The target is a RelE/ParE family toxin from a type II toxin-antitoxin system. The site lies near its N-terminus, where a strand and the helices that follow it present hydrophobic side chains bordered by charged ones.

Target sequence: MTYELEFSKNALKKFDKLNPQIAEQFIRKLEAILENPKIPKNKLSGSIDLYKIKLRSAGYRLVYKVKDDVVVVLVLDVDRRDSIYKSL

The binder is a 92-residue minibinder with three helices and an N-terminal loop.

Starting sequence: SEEEEELYGSGELSPEAQREVDELQREVEEIKRKFSEGLLSEKELEELGREFRRKQREMFKKFPKGERRALFYKLMKLQMVLMKLRQAMARQ

Folding the sequences together gives this model.
């Protein structure tokens, strides 16, 4: 089963401002997880349905929510690693 | 922990796959034009978004798995244009 990919208003706005190369890397990583998005090692502490994707060398993180009831991966935020954790 | 950062090299699509991507791109440009002219309702834009996702799934079935990641990347960029239009419409 492949999840559909959606972006919140906040995430889409921030994603649109990313350097195209960074955006491209995130899109490819998102595609890679859509068949099995609940990756335990990437789960955010204290959440039941929030997960992260990192671009280690670029210093960026992306947070997504897995909505099983509608089979959707919802991207909630993307930013530099420090900023995204502080906002959560 | 971090996922292994795998930078995808740019994969080239077969000419057939690229032609279908180009057709969808032209459709998205037409949707953008209609949106800018005030010719689309929110319902119409939602329907077009669903149709785009249906076509995307059909293309994934039609083309080999080796092309799937490059295809996904190109189609997702087009889908993001539609998402932006939908969200701009909702602000009205």
């Amino acid at each position: 089963m492949t999840y559909e990919l959606e972006f919140s208003k906040n995430a889409l706005k921030k994603f649109d401002k990313l350097n195209p190369q960074i955006a491209e890397q995130f899109i490819r990583k998102l595609e890679a997880i859509l068949e099995n998005p609940k990756i335990p090692k990437n789960k955010l502490s204290g959440s039941i349905d929030l997960y992260k994707i990192k671009l280690r060398s670029a210093g960026y993180r992306l947070v997504y929510k897995v909505k099983d009831d509608v089979v959707v991966v919802l991207v909630l935020d993307v930013d530099r690693r420090d900023s995204i954790y502080k906002s959560l | 922990s971090e996922e292994e950062e795998e930078l995808y090299g740019s994969g080239e699509l077969s000419p057939e796959a690229q032609r279908e991507v180009d057709e969808l791109q032209r459709e998205v440009e037409e949707i953008k034009r209609k949106f800018s002219e005030g010719l689309l309702s929110e319902k119409e834009l939602e329907e077009l978004g669903r149709e785009f996702r249906r076509k995307q799934r059909e293309m994934f079935k039609k083309f080999p798995k080796g092309e799937r990641r490059a295809l996904f990347y190109k189609l997702m960029k087009l889908q993001m244009v539609l998402m932006k239009l939908r969200q701009a419409m909702a602000r009205q």

All structures and outcomes here come from a structural model, so they are plausible predictions that no experiment has checked. Each trial makes one or more swaps in the baseline, the best binder so far. At first this is the starting design, which the model cannot place on the target with confidence.

The first trial puts methionine in place of Arg53, in the binder's second helix, and predicted binding is reduced. A positive charge gives way to a flexible hydrophobic chain, but neither design docks reliably enough to tie the loss to a contact.

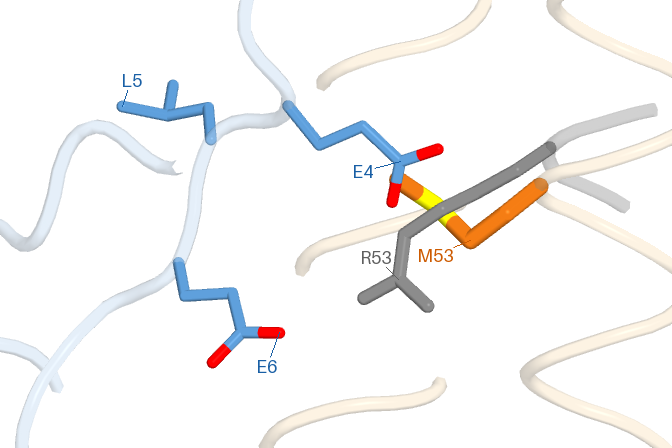
Methionine in place of Arg53 near target Glu4, Leu5 and Glu6, with the old side chain gray, the new one orange and target residues blue. Only one of the repeated predictions is pictured each time, with dashes for its possible hydrogen bonds; only those that persist from model to model count as bonds in the text.

Trial 2 combines lysine in place of Glu3, methionine in place of Arg57 and glutamine in place of Lys84. The result is a poorer predicted binder. The loop has a charge reversed, and the second and third helices each lose a basic residue. With no settled pose, these effects cannot be separated.

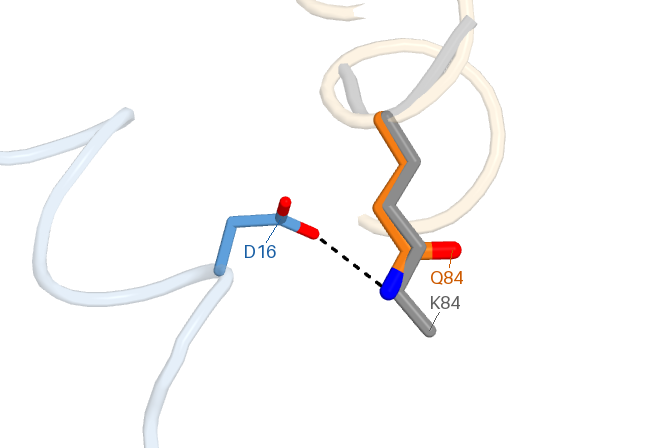
Glutamine in place of Lys84 near target Asp16, with the old binder laid onto the new pose.

With glycine in place of Glu5, isoleucine in place of Phe72 and histidine in place of Gln79, the modelled interaction gets weaker in trial 3. The loop should become more flexible, while the third helix trades away a phenyl ring and an amide. The placement is too uncertain to say which matters.

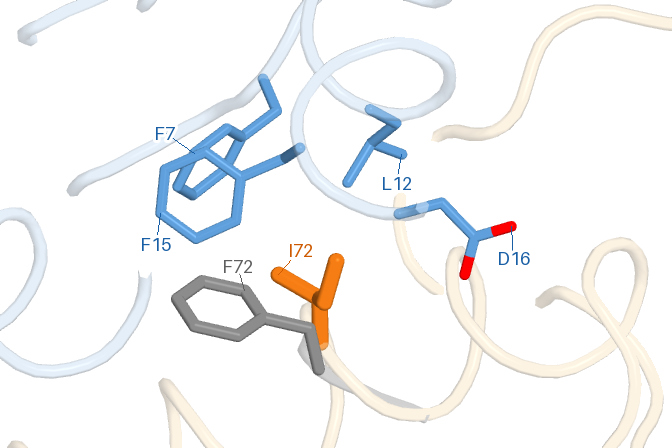
Isoleucine in place of Phe72 with target Phe7, Leu12, Phe15 and Asp16, the old binder overlaid on the new pose.

Trial 4 tries aspartate in place of Tyr73, which is predicted to be damaging. A short acid that sits poorly in helices replaces a large aromatic on the third helix, though there are no dependable contacts to confirm that as the cause.

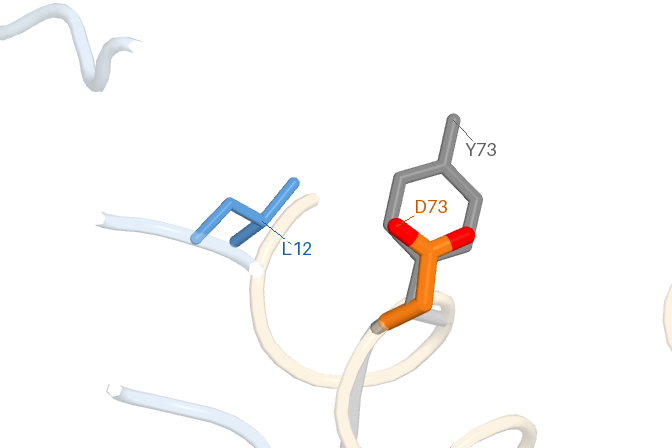
Aspartate in place of Tyr73 near target Leu12, with the old binder superposed on the new pose.

Glycine in place of Tyr73, in trial 5, is expected to reduce affinity. Removing the side chain may cost both packing surface and helix stability, but the binder's position remains unresolved.

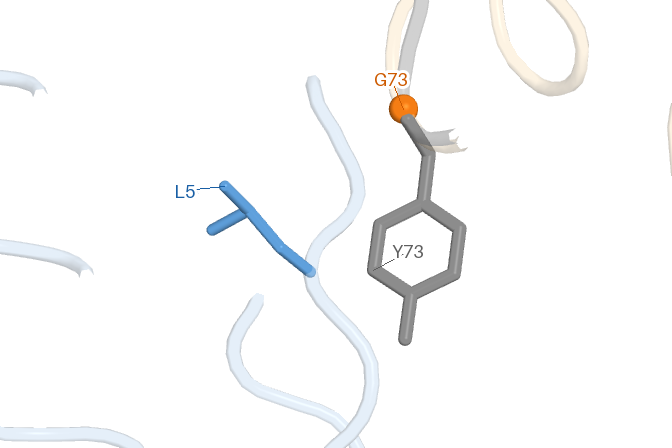
Glycine in place of Tyr73 near target Leu5, with the old binder laid onto the new pose.

Trial 6 brings methionine in place of Ser1, isoleucine in place of Glu2 and glutamate in place of Arg53. Predicted binding is reduced. The binder's tip becomes greasier and a charge on its second helix is reversed, with no trustworthy complex to explain the result.

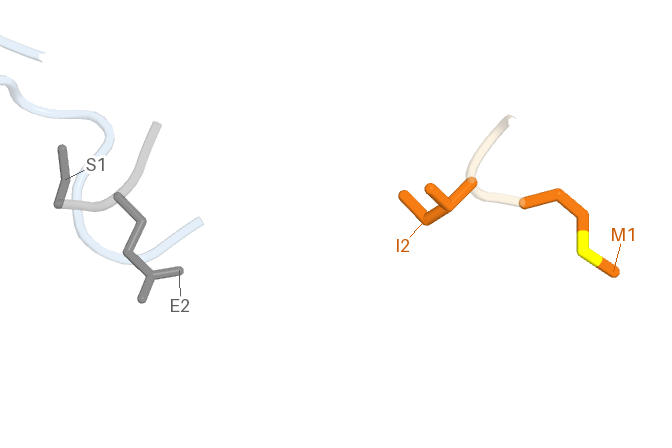
Isoleucine in place of Glu2 and methionine in place of Ser1, the old binder overlaid on the new pose, with no target residue near enough to draw.

In trial 7, asparagine in place of Glu3, glutamine in place of Gly11 and asparagine in place of Tyr73 make a poorer predicted binder. All three introduce neutral amides, two in the loop and one on the third helix. The docking is still ambiguous, so no swap can be singled out.

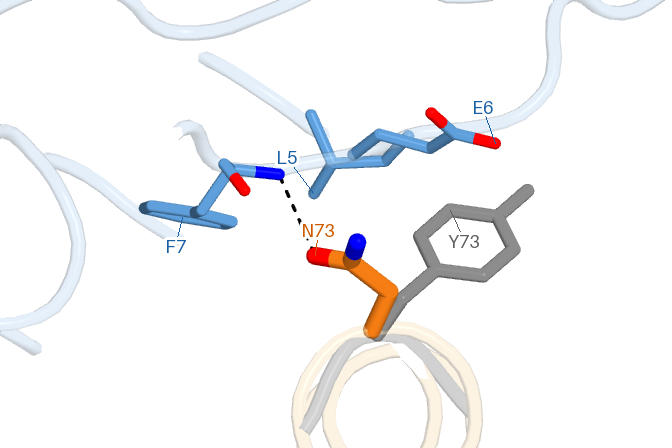
Asparagine in place of Tyr73 with target Leu5, Glu6 and Phe7, the old binder superposed on the new pose.

Trial 8 has arginine in place of Glu2, glycine in place of Glu3 and arginine in place of Gln87, and the modelled interaction gets weaker. The binder becomes more positive without finding a definite pose. The starting design remains the baseline.

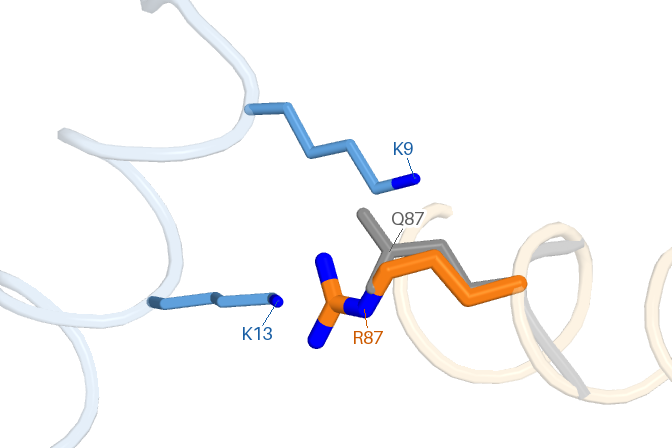
Arginine in place of Gln87 near target Lys9 and Lys13, with the old binder laid onto the new pose.

Trial 9 puts proline in place of Arg69, on the third helix, and predicted binding is improved. The model now places the binder with confidence, yet Pro69 only grazes target Arg28, so direct contact explains little. Proline may fix the backbone early in the helix, or losing the arginine may relieve repulsion from target Arg28. This design becomes the baseline.

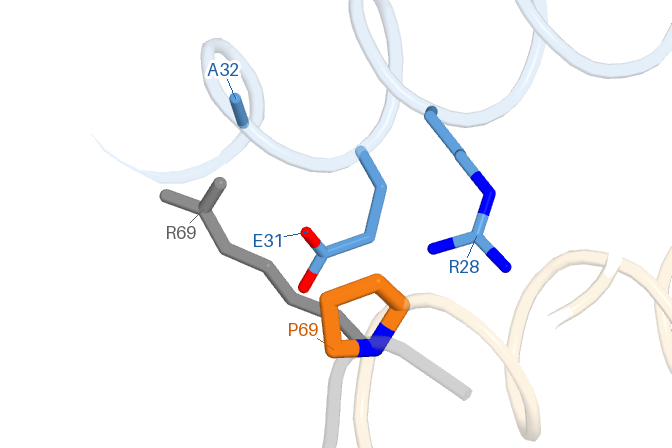
Proline in place of Arg69, with target Arg28, Glu31 and Ala32.

Arginine in place of Gly9, in trial 10, is predicted to be severely damaging. The loop glycine lightly touches target Glu24, and with arginine there the complex loses its defined pose. One might expect arginine to pair with that glutamate, but a nearby opposite charge does not guarantee a salt bridge. In this baseline, the loop may need glycine's small size or flexibility, and Gly9 stays.

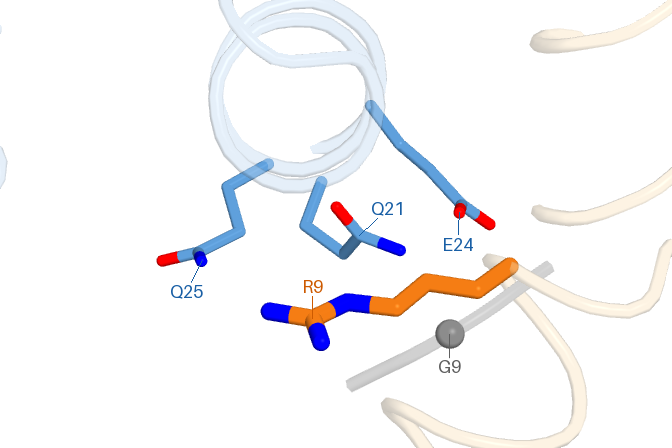
Arginine in place of Gly9 near target Gln21, Glu24 and Gln25, with the variant laid onto the earlier design's pose.

Trial 11 tries tyrosine in place of Gln87, late in the third helix, and the modelled interaction gets much stronger. The glutamine rests only against target Lys9. The tyrosine lies across target Ser8, Lys9 and Leu12 and hydrogen bonds to the backbone of target Phe7. Binder Arg53 also comes into contact with target Glu6. Tyrosine probably suits this spot because its ring covers nonpolar surface while its hydroxyl can reach exposed backbone. The swap is carried forward.

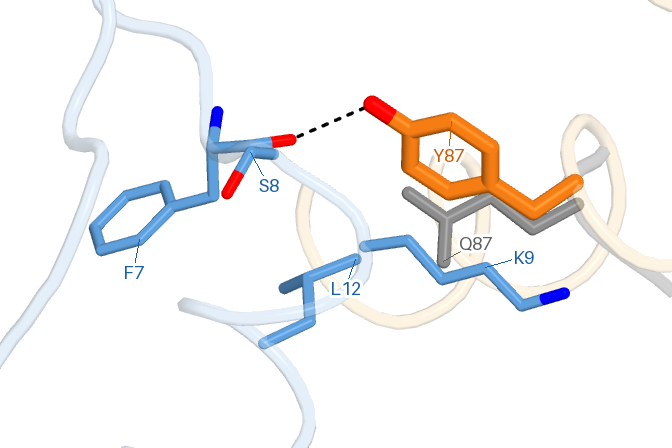
Tyrosine in place of Gln87, with target Phe7, Ser8, Lys9 and Leu12.

Trial 12 combines glutamine in place of Glu5, glycine in place of Arg53 and asparagine in place of Tyr73, giving a far poorer predicted binder. In the baseline, Arg53 forms salt bridges with target Glu4 and Glu6, Tyr73 leans on target Glu24 and Ile27, and binder Glu5 has no lasting contact. The variant no longer docks reliably and is dropped. Losing the salt bridges while putting glycine into a helix is a plausible cause, though the other swaps may contribute.

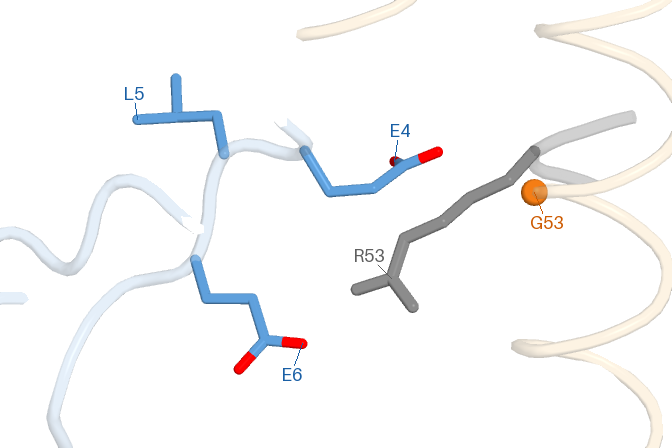
Glycine in place of Arg53, with target Glu4, Leu5 and Glu6.

Trial 13 changes the third helix with glycine in place of Tyr73, valine in place of Met76 and glutamine in place of Met83. Together they are expected to enhance affinity. Gly73 only brushes target Ile27, and Val76 keeps the methionine's contacts with target Phe7 and Ile27 but not Leu5. Gln83 trades packing against target Glu6, Phe7 and Leu12 for a hydrogen bond to the Phe7 backbone.

The pose shifts as well: binder Tyr8 settles on target Ala23 and Ile27, and the backbone of binder Gly9 hydrogen bonds to target Glu24. Smaller side chains on the helix may let the loop move in. Gly73 alone is unfavorable in the starting design, so its effect probably depends on its surroundings, or its companions outweigh it. All three swaps enter the baseline.

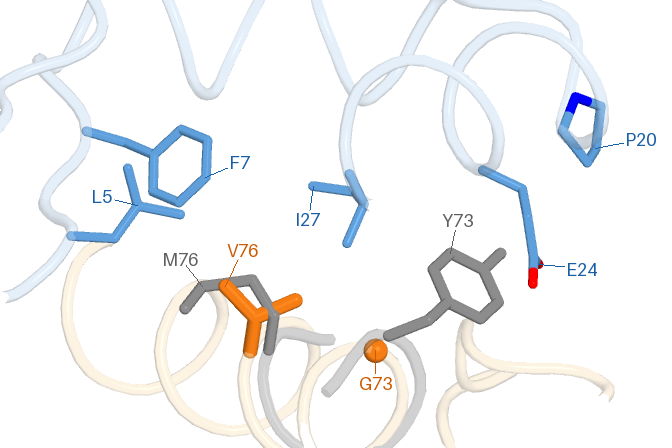
Valine in place of Met76 and glycine in place of Tyr73, with target Leu5, Phe7, Pro20, Glu24 and Ile27.

With tyrosine in place of Leu75, in trial 14, predicted binding is sharply reduced. Neither residue at this third-helix position keeps contact with the target, so the effect looks indirect. Binder Gly9 and Ser10 lose their backbone hydrogen bonds to target Glu24, and binder Lys84 leaves target Leu12, although Tyr87 gains a hydrogen bond to the backbone of target Lys9. The larger ring may disturb the binder's own packing. Leu75 stays.

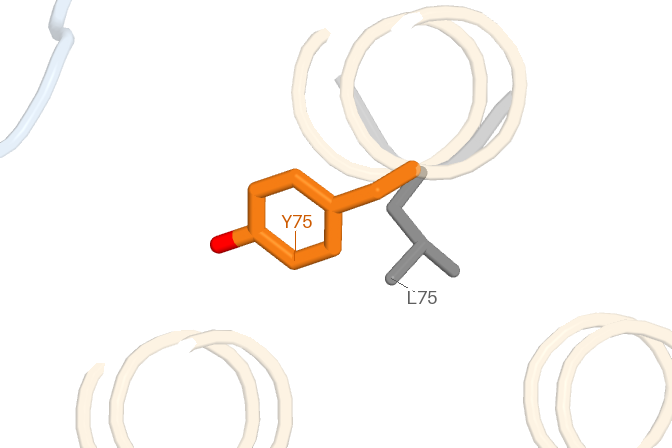
Tyrosine in place of Leu75, with no target residue near enough to draw.

Trial 15 brings aspartate in place of Glu20, arginine in place of Phe60 and asparagine in place of Gln79. Predicted binding is essentially unchanged. Position 20, on the first helix, stays off the interface. Unlike the phenylalanine, Arg60 reaches the target, touching Thr2 and forming salt bridges with Glu31 and Glu35, and binder Arg68 also pairs with target Glu35. The shorter Asn79, however, loses the glutamine's hydrogen bond to the backbone of target Leu5. Gains and losses may cancel, or exposed salt bridges may simply be worth little. The baseline is kept.

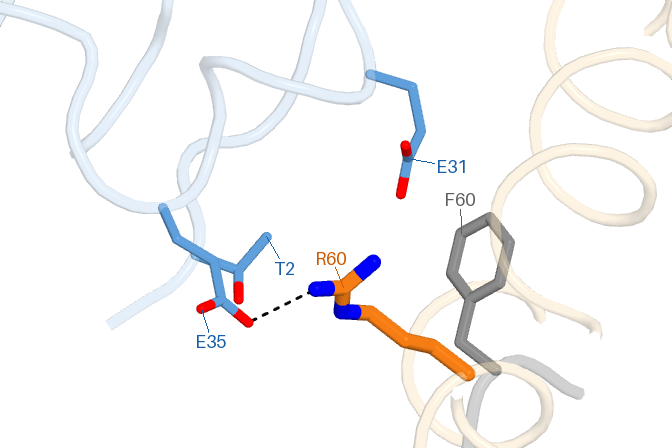
Arginine in place of Phe60, with target Thr2, Glu31 and Glu35.

Aspartate in place of Tyr87, in trial 16, is expected to reduce affinity greatly. The aspartate still touches target Lys9, but gives up the hydrogen bond to target Phe7 and the packing against Ser8 and Leu12. The binder loop's hydrogen bonds to target Glu24 also go, and a new salt bridge from binder Arg68 to target Glu35 does not compensate. Even beside a lysine, a short acid seems no substitute for the ring, and Tyr87 stays.

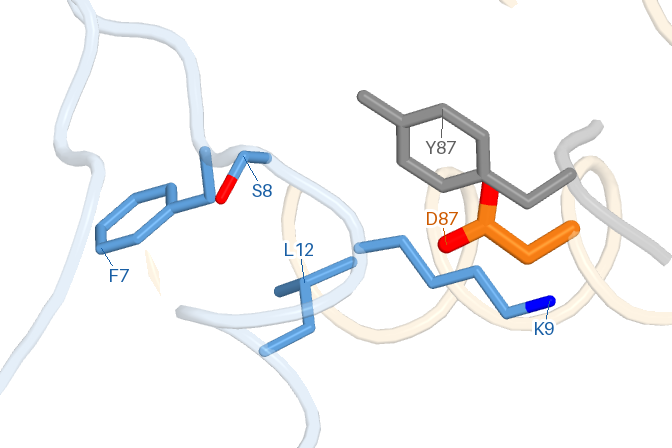
Aspartate in place of Tyr87, with target Phe7, Ser8, Lys9 and Leu12.

Trial 17 has lysine in place of Glu6, tyrosine in place of Phe60 and glutamate in place of Arg91, a set predicted to be advantageous. Arg91, at the end of the third helix, holds a positive charge close to target Lys9, whereas Glu91 forms a salt bridge with it. Turning repulsion into attraction is the likeliest explanation, though the swap is not tested alone. Binder Lys6 just reaches target Pro20, Tyr60 makes no persistent contact, and Val76 picks up target Leu5. All three swaps are carried forward.

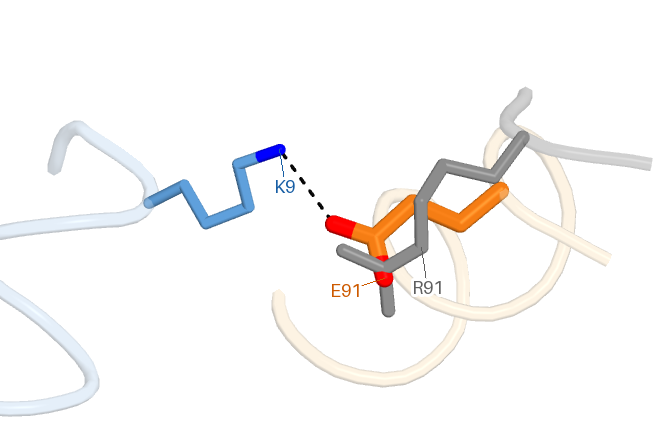
Glutamate in place of Arg91, with target Lys9.

In trial 18, serine in place of Glu3, tyrosine in place of Glu4 and arginine in place of Gly9 are predicted to be tolerated, with no clear gain or loss. Binder positions 3 and 4 stay off the interface. Arg9 lacks the glycine's backbone hydrogen bond to target Glu24, and binder Tyr8 comes away from target Ala23 and Ile27. The contrast with trial 10 suggests that the helices now hold well enough to depend less on the loop, although the accompanying swaps could be compensating. The baseline does not change.

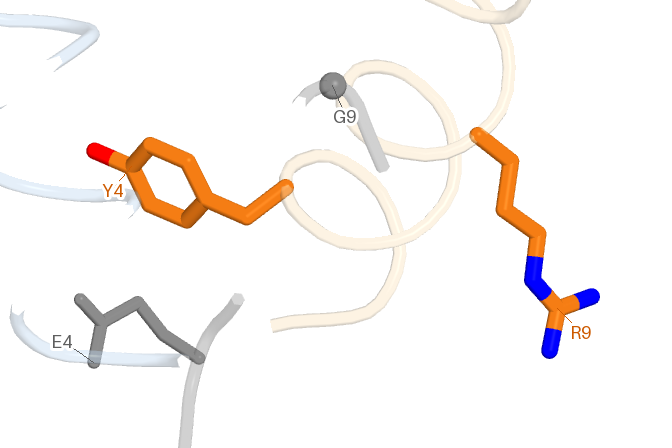
Tyrosine in place of Glu4 and arginine in place of Gly9, the old binder overlaid on the new pose, with no target residue near enough to draw.

Trial 19 combines glutamate in place of Ser10, methionine in place of Gln83 and isoleucine in place of Tyr87, and the modelled interaction gets weaker. Glu10 loses the serine's faint contact with target Glu24. Met83 sits against target Phe7 and Leu12, which the glutamine by now only skims, and binder Lys84 gains contact with target Asp16. Ile87, though, touches only target Lys9 and cannot make the tyrosine's hydrogen bond. That loss probably outweighs the added packing, and the swaps are not kept.

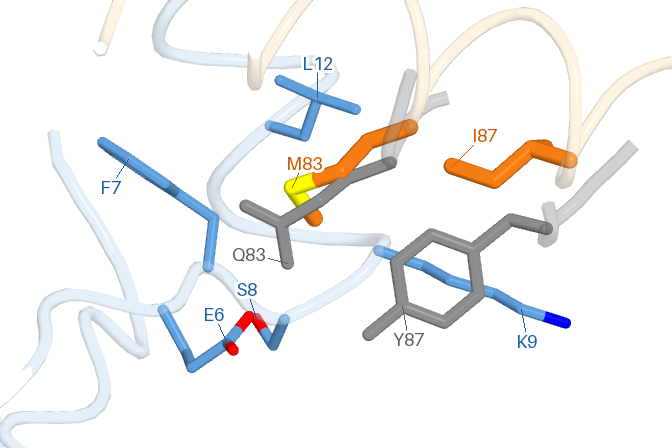
Isoleucine in place of Tyr87 and methionine in place of Gln83, with target Glu6, Phe7, Ser8, Lys9 and Leu12.

The best design overall comes from trial 17. It is a far better predicted binder than the start, with a confidently modelled interface, and carries the new residues Lys6, Tyr60, Pro69, Gly73, Val76, Gln83, Tyr87 and Glu91.

Final sequence: SEEEEKLYGSGELSPEAQREVDELQREVEEIKRKFSEGLLSEKELEELGREFRRKQREMYKKFPKGERPALFGKLVKLQMVLQKLRYAMAEQ

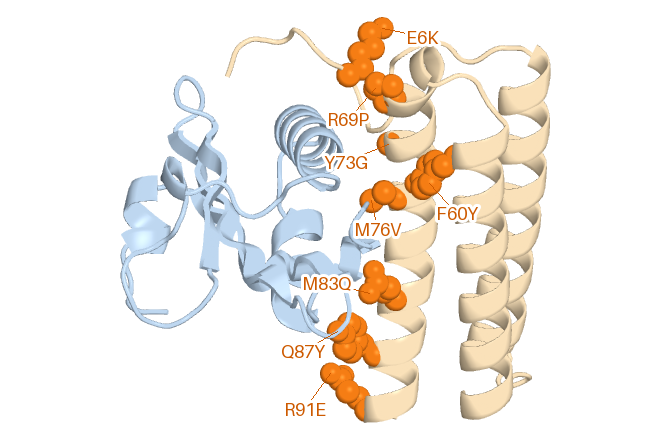
The whole final complex, with the target pale blue, the binder pale orange and side chains that differ from the start as orange spheres.

For this target, the predictions favor a helix with a hydrophobic face and polar groups that reach the strand's backbone. Binder Phe72 covers target Leu5, Ile27, Glu31 and Leu34, Val76 meets target Leu5 and Phe7, and Met80 meets target Phe7, Leu12 and Phe15. The best-supported choice is tyrosine at binder position 87, which combines packing with a hydrogen bond to the backbone of target Phe7. At position 79, glutamine reaches the backbone of target Leu5 where asparagine does not.

Around this core, the predictions favor complementary charges: binder Arg53 and Arg57 against target Glu4, binder Lys84 against target Asp16, and binder Glu91 against target Lys9. Most of these are tested only in combination. Proline at binder position 69 helps with hardly any contact, while binder Tyr8 and Gly9 add loop contacts that may be dispensable once the rest is in place. The changes to avoid in the binder, as modelled, are removing Arg53, replacing Tyr87 with a smaller side chain, putting tyrosine at position 75 and, probably, leaving a positive charge beside target Lys9.